# Designing a minibinder against the UPF0102 protein HNR48_003027

The chosen site on the UPF0102 protein HNR48_003027, from Pseudoteredinibacter, mixes hydrophobic side chains with charged and polar ones across helix, strand and loop. A binder had to cover the oily surface while compensating nearby polar groups for any water it displaced.

Target sequence: MRRQKNTQEQGAEQERLAAGYLRQQGLQLQERNYLCPHGEIDLIMQSESEWVFVEVRSRRLSQFSTALESIGPQKQQRLLRSAEHFLASRQISDAPCRFDVVAISLLPDGRSDIEWLPNAFGA

Starting binder, 64 residues with two helices: MLLKAKKLDFGEDLEAMSDDELLELFGALVVDMNRARAAGDEEYLEKARAMFRRRHDVRQRRMQ

All structures and binding effects here were computed rather than measured, and may be mistaken. Each candidate was made from, and compared with, the best design up to that point, called the baseline.

Candidate 1. L3F gave a predicted gain and became the baseline. In the binder's N-terminal loop, Leu3 had rested on the target's Leu80, Phe99 and Phe121. Phenylalanine kept these partners and reached Gln76, to which the binder's Leu2 now made a backbone hydrogen bond. The larger ring probably covered this hydrophobic patch better, although a few contacts elsewhere lapsed.

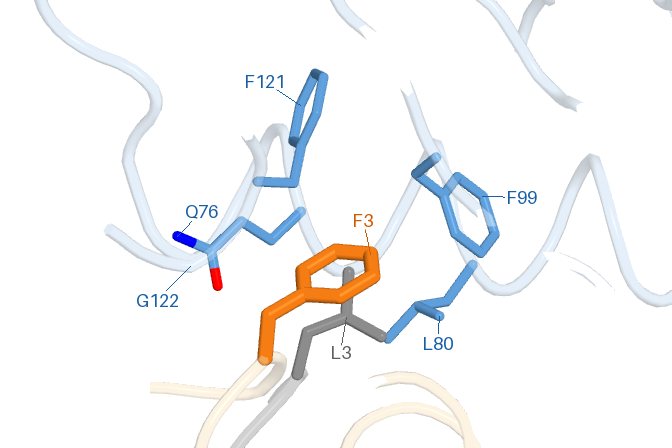
L3F, with the old side chain gray, the new one orange, and target residues Gln76, Leu80, Phe99 and Phe121 blue. Each close-up shows one of several predicted models, with close polar atoms joined by dashes; the text goes by what most predictions agree on, which may be fewer bonds.

Candidate 2. N34Q with M63K left predicted binding essentially unchanged, and the baseline stood. In the binder's first helix, Gln34 still touched the target's Asn119 but lacked asparagine's hydrogen bond to it. In the second, Lys63 gave up methionine's packing against the target's Glu84. Neither interaction seemed essential.

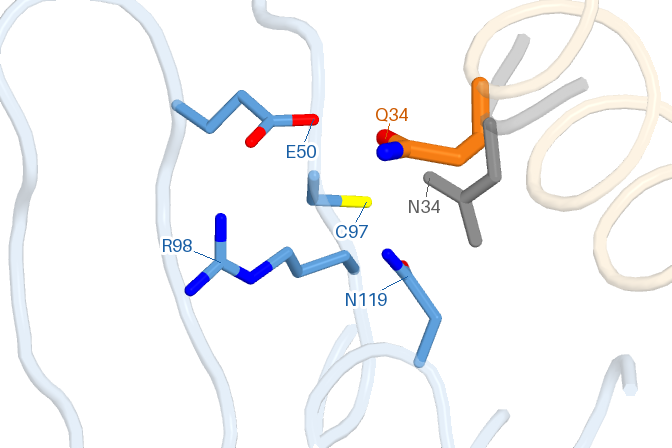
N34Q near the target's Glu50, Cys97, Arg98 and Asn119.

Candidate 3. F26Y caused a large predicted loss. Phe26, in the binder's first helix, had nestled among the target's Leu80, Ala83, Glu84, Cys97 and Phe99. With tyrosine, no reliable binding arrangement emerged. The added hydroxyl may have been crowded or left without a partner in this mostly nonpolar pocket.

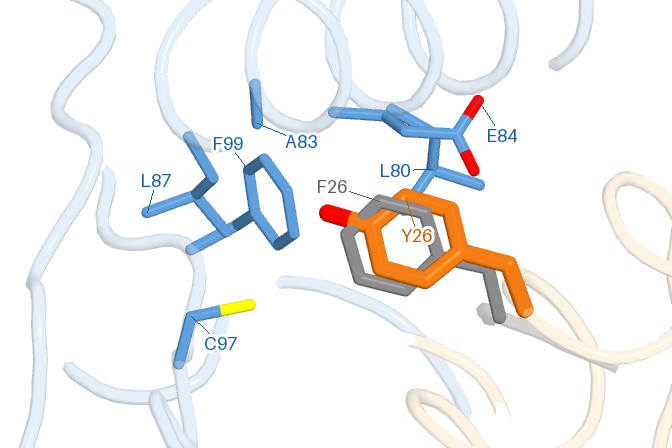
F26Y among the target's Leu80, Ala83, Glu84, Leu87, Cys97 and Phe99.

Candidate 4. For F3H, the prediction was a loss. Histidine held none of phenylalanine's contacts, and the binder's neighboring Leu2 let go of the target's Gln76 and Gln77. A smaller, more polar ring was probably a poor match for the hydrophobic patch.

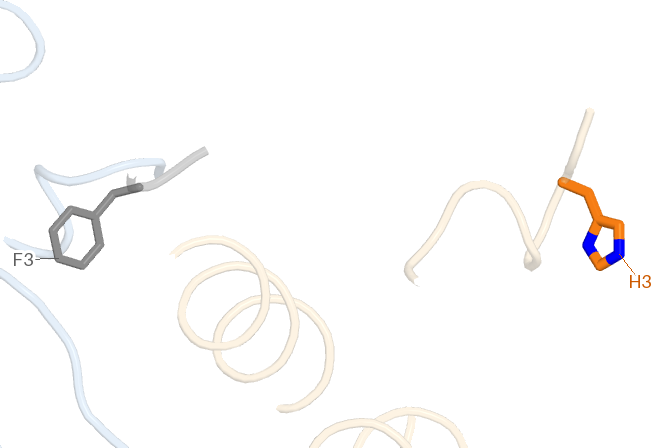
F3H, with the earlier binder superimposed on the new pose and no target residue near enough to draw.

Candidate 5. R55Y produced a predicted loss. Arg55, in the binder's second helix, had formed a salt bridge with the target's Glu84. Tyrosine packed against that glutamate and hydrogen-bonded to it, but a neutral hydroxyl apparently could not replace a positive charge.

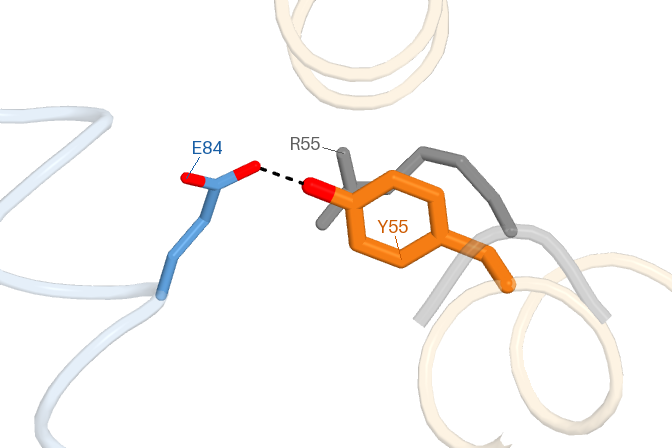
R55Y beside the target's Glu84.

Candidate 6. A large predicted loss followed R55Q. Shorter than arginine and uncharged, glutamine made no lasting contact with the target, and the binder's Leu2 lost its hydrogen bond to the target's Gln76. Polarity alone seemed insufficient to replace the salt bridge.

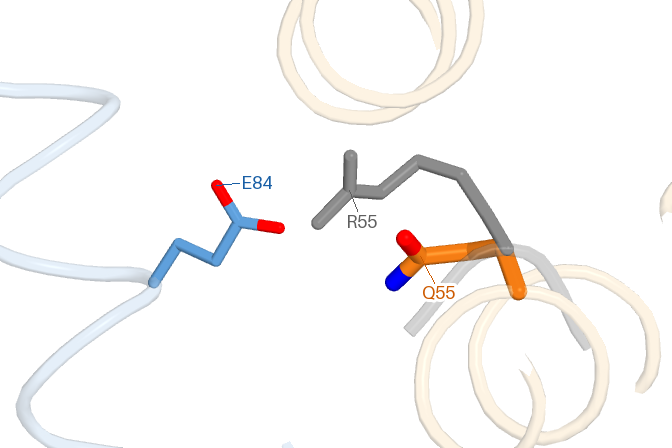
R55Q and the target's Glu84.

Candidate 7. R59Q brought a predicted loss. The binder's Arg59, one helical turn beyond Arg55, had also paired with the target's Glu84, while lying near the like charge of the target's Arg81. Glutamine kept the packing on Glu84 but removed both charge interactions. The attraction had probably outweighed the repulsion.

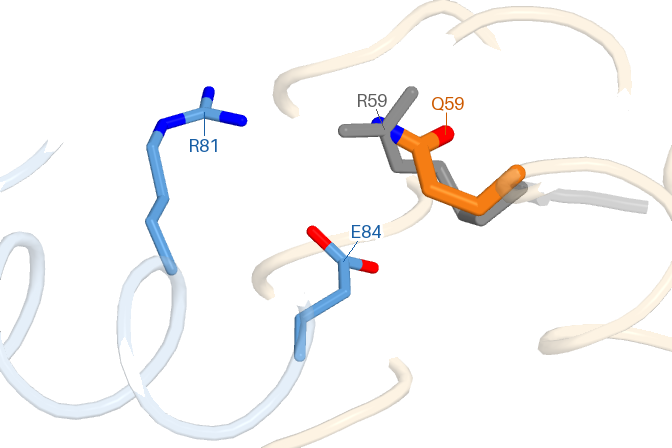
R59Q with the target's Arg81 and Glu84.

Candidate 8. With F26N came a large predicted loss. No convincing complex was modelled. Asparagine's small amide would be expected to leave much of phenylalanine's pocket empty while placing polar atoms against the target's Leu80 and Phe99.

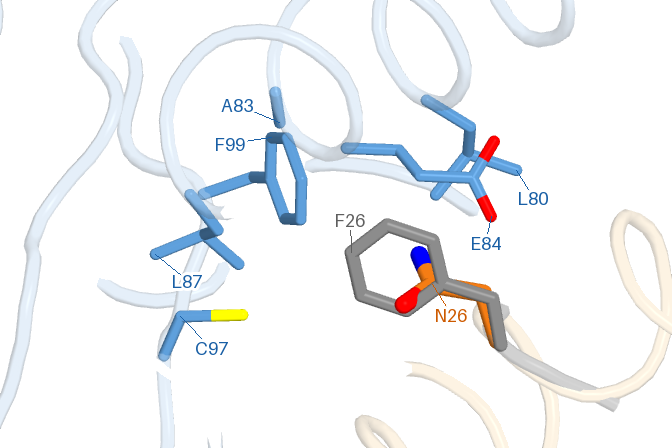
F26N overlaid on the earlier design's pose, among the target's Leu80, Ala83, Glu84, Leu87, Cys97 and Phe99.

Candidate 9. A38E and Q60R together yielded a predicted gain, and both entered the baseline. Position 38, in the binder's first helix, had no persistent target contact before or after. In the second helix, Arg60 lay against the target's Ala88 as glutamine had. The contacts did not explain the gain, and neither mutation could be credited alone.

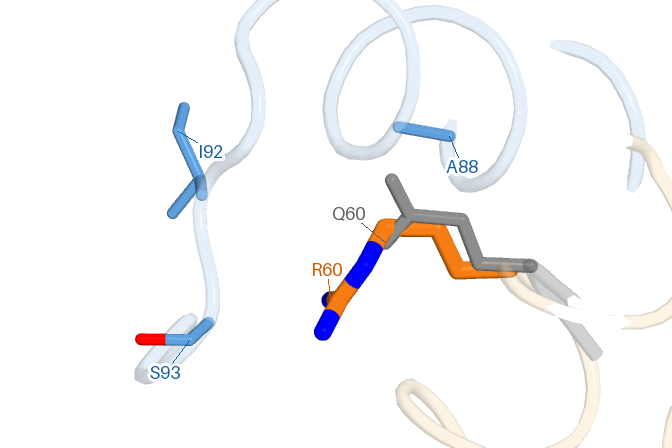
Q60R near the target's Ala88, Ile92 and Ser93.

Candidate 10. R55E resulted in a predicted loss. The salt bridge gave way to a negative charge close to the target's Glu84, and the binder's Phe26 lost touch with the target's Cys97 and Phe99. This again suggested a need for positive charge, although the contacts did not explain why neutral glutamine had cost more.

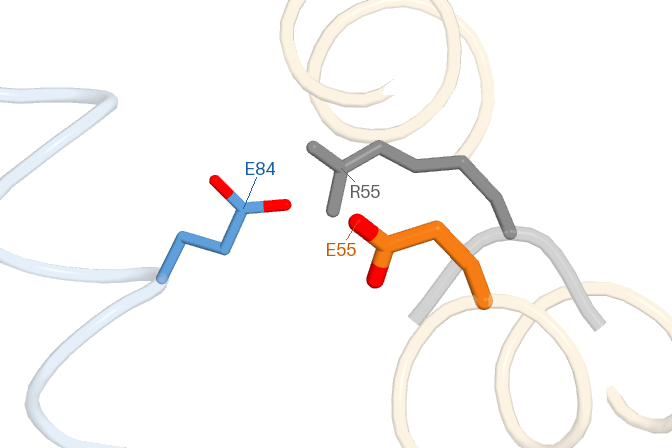
R55E next to the target's Glu84.

Candidate 11. The outcome of A28R was a predicted loss. Neither alanine nor arginine at this first-helix position steadily touched the target. However, the binder's Leu2 lost packing on the target's Gln76 and Leu80, and its Phe3 left the target's Phe99. The bulky side chain may have indirectly displaced the N-terminal loop.

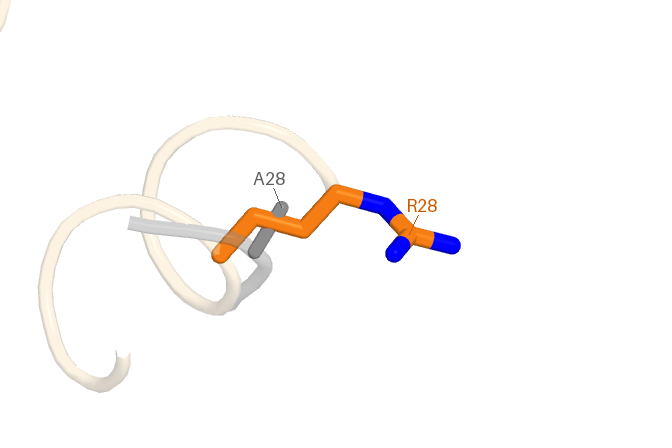
A28R, with no target residue near enough to draw.

Candidate 12. H56I led to a large predicted loss. His56, in the binder's second helix, had leaned on the target's Leu87. Isoleucine touched Leu87, Ala88 and Ser93, so missing contacts were not the explanation. Its branched, nonpolar side chain may have suited this partly polar spot less well than histidine's flat ring.

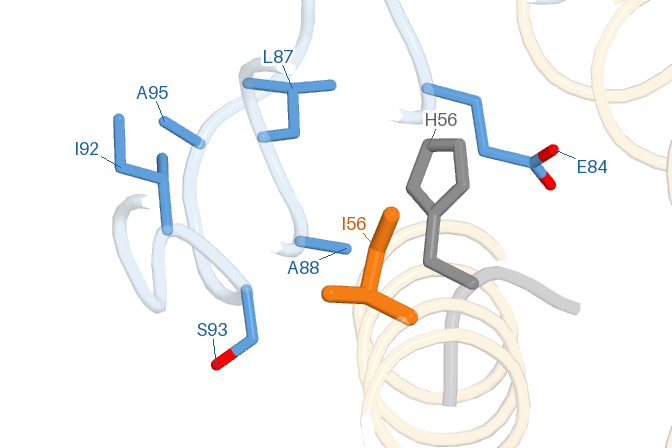
H56I near the target's Leu87, Ala88, Ile92 and Ser93.

Candidate 13. Combining F26R and N34G gave a large predicted loss. The complex could not be modelled reliably. Arginine would bring a charge into the pocket that Phe26 had filled, while glycine would remove the hydrogen bond to the target's Asn119 and could loosen the helix. Their effects could not be separated, though earlier results made F26R the likelier cause.

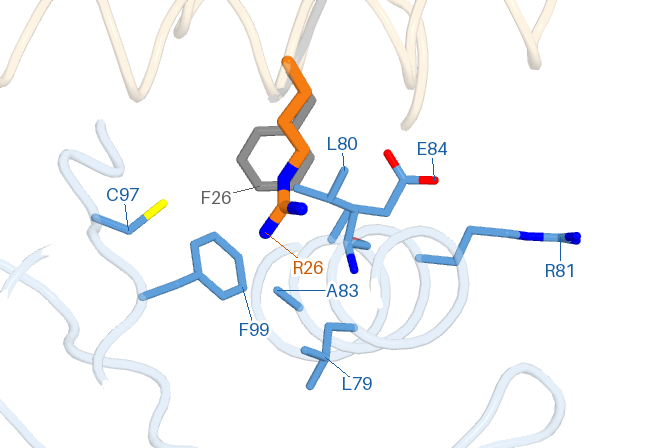
F26R overlaid on the earlier design's pose, near the target's Leu80, Ala83, Glu84, Cys97 and Phe99.

Candidate 14. F26L with D57L incurred a large predicted loss. Again, no dependable arrangement was found. Leucine at position 26 was hydrophobic but may have been too small to replace the ring. Asp57, in the binder's second helix, had only grazed the target's Ser93, yet its replacement could also have contributed.

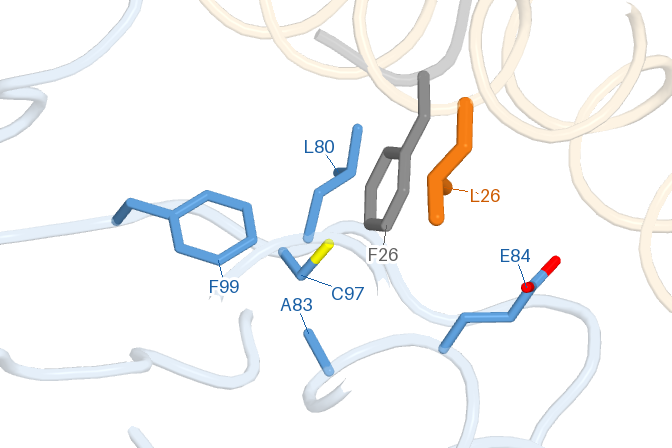
F26L among the target's Leu80, Ala83, Glu84, Cys97 and Phe99.

Candidate 15. F3L, a return to the starting residue, registered a predicted loss. Leucine still met the target's Leu80, Phe99 and Phe121 and made a backbone hydrogen bond to Gln76, but neither it nor the binder's Leu2 packed against that glutamine. As in the first candidate, phenylalanine appeared to cover the patch more fully.

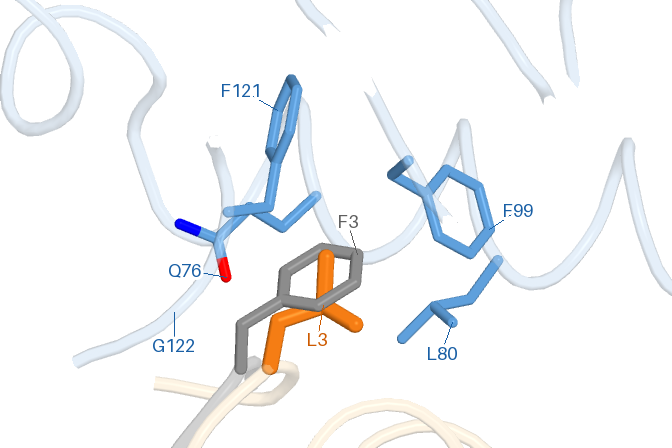
F3L with the target's Gln76, Leu80, Phe99 and Phe121.

Candidate 16. Pairing F26Y with R59E ended in a large predicted loss. The binder could not be placed with confidence. Glutamate at position 59 would face the target's Glu84 with a like charge instead of a salt bridge. Because F26Y had been so damaging alone, the cost of that reversal remained unknown.

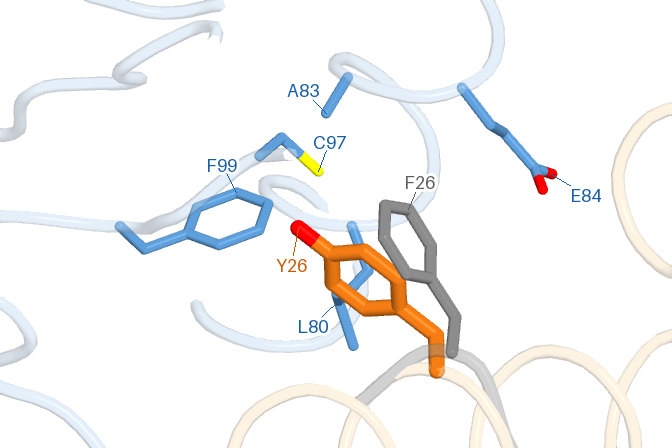
F26Y overlaid on the earlier design's pose, beside the target's Leu80, Ala83, Glu84, Cys97 and Phe99.

Candidate 17. F26W showed a predicted loss, milder than those of the other candidates altered here. Tryptophan retained all of phenylalanine's partners and added the target's Leu87. The pocket seemed to tolerate a large, mostly nonpolar aromatic group, though the double ring probably fitted less comfortably.

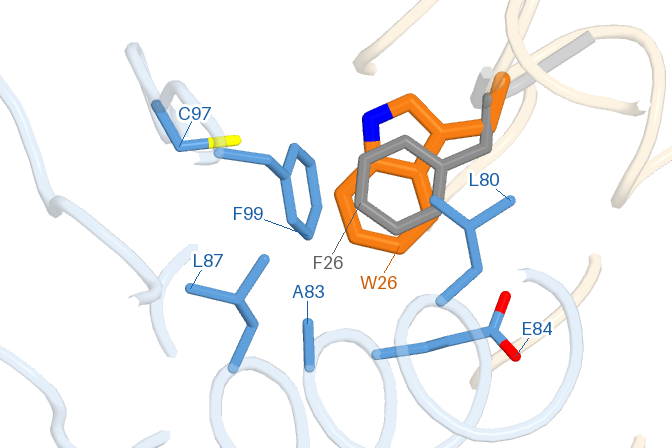
F26W among the target's Leu80, Ala83, Glu84, Leu87, Cys97 and Phe99.

Candidate 18. F52L delivered a predicted gain and joined the baseline. Phe52, in the binder's second helix, had pressed on the target's Ala95, Pro96 and Cys97, whereas leucine only brushed Ser93, Ala95 and Pro96. Meanwhile, the binder's Asp57 and Arg60 both gained hydrogen bonds to Ser93. Reduced bulk may have let the helix settle against this target loop.

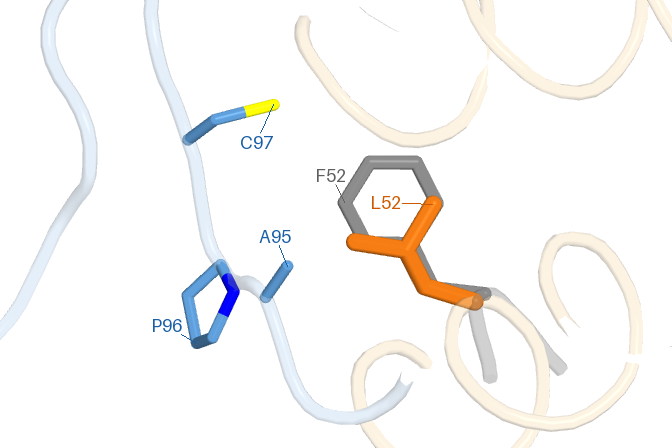
F52L near the target's Ala95, Pro96 and Cys97.

Candidate 19. D57N made no appreciable predicted difference and was not adopted. Asparagine preserved aspartate's hydrogen bond to the target's Ser93, although the one from the binder's Arg60 disappeared. A negative charge therefore seemed unnecessary at position 57.

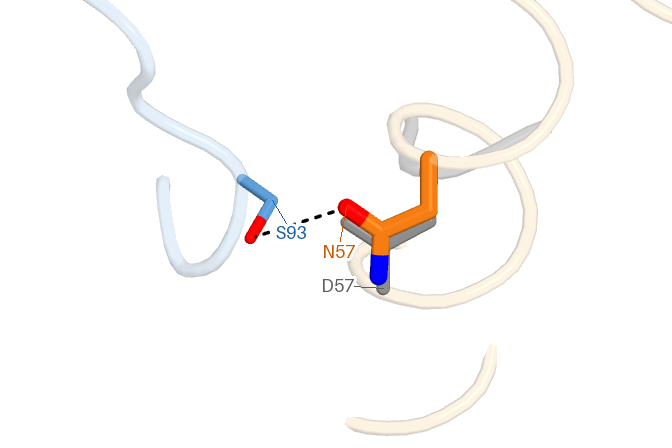
D57N beside the target's Ser93.

The best design was candidate 18, carrying L3F, A38E, F52L and Q60R. It showed a large predicted gain over the start, with a confidently modelled interface.

Final sequence: MLFKAKKLDFGEDLEAMSDDELLELFGALVVDMNRAREAGDEEYLEKARAMLRRRHDVRRRRMQ

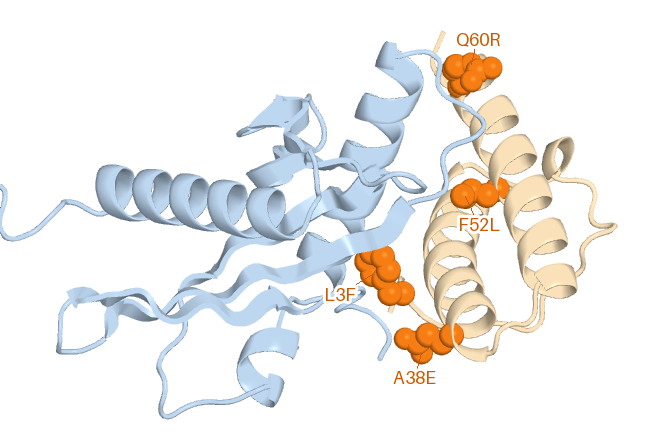
The final complex, with the target pale blue, the binder pale orange, and side chains that differ from the start as orange spheres.

For this target, the predictions favored two hydrophobic anchors bordered by complementary charges. The binder's Phe26 filled the pocket around the target's Leu80, Ala83, Cys97 and Phe99, while its Phe3 covered Leu80, Phe99 and Phe121. Arginines at binder positions 55 and 59 were preferred opposite the target's Glu84. Histidine was favored over isoleucine at 56, and leucine over phenylalanine at 52, while aspartate or asparagine at 57 could hydrogen-bond to the target's Ser93. Glu38 and Arg60 were supported only as a pair. The modelled salt bridges from the binder's Asp20 to Arg81, Arg37 to Glu50, and Arg49 and Arg53 to Asp94 went untested.

The predictions argued against smaller or more polar side chains at either anchor, tryptophan at 26, removal of either positive charge facing Glu84, and arginine at 28. Extra contacts alone did not ensure a predicted gain.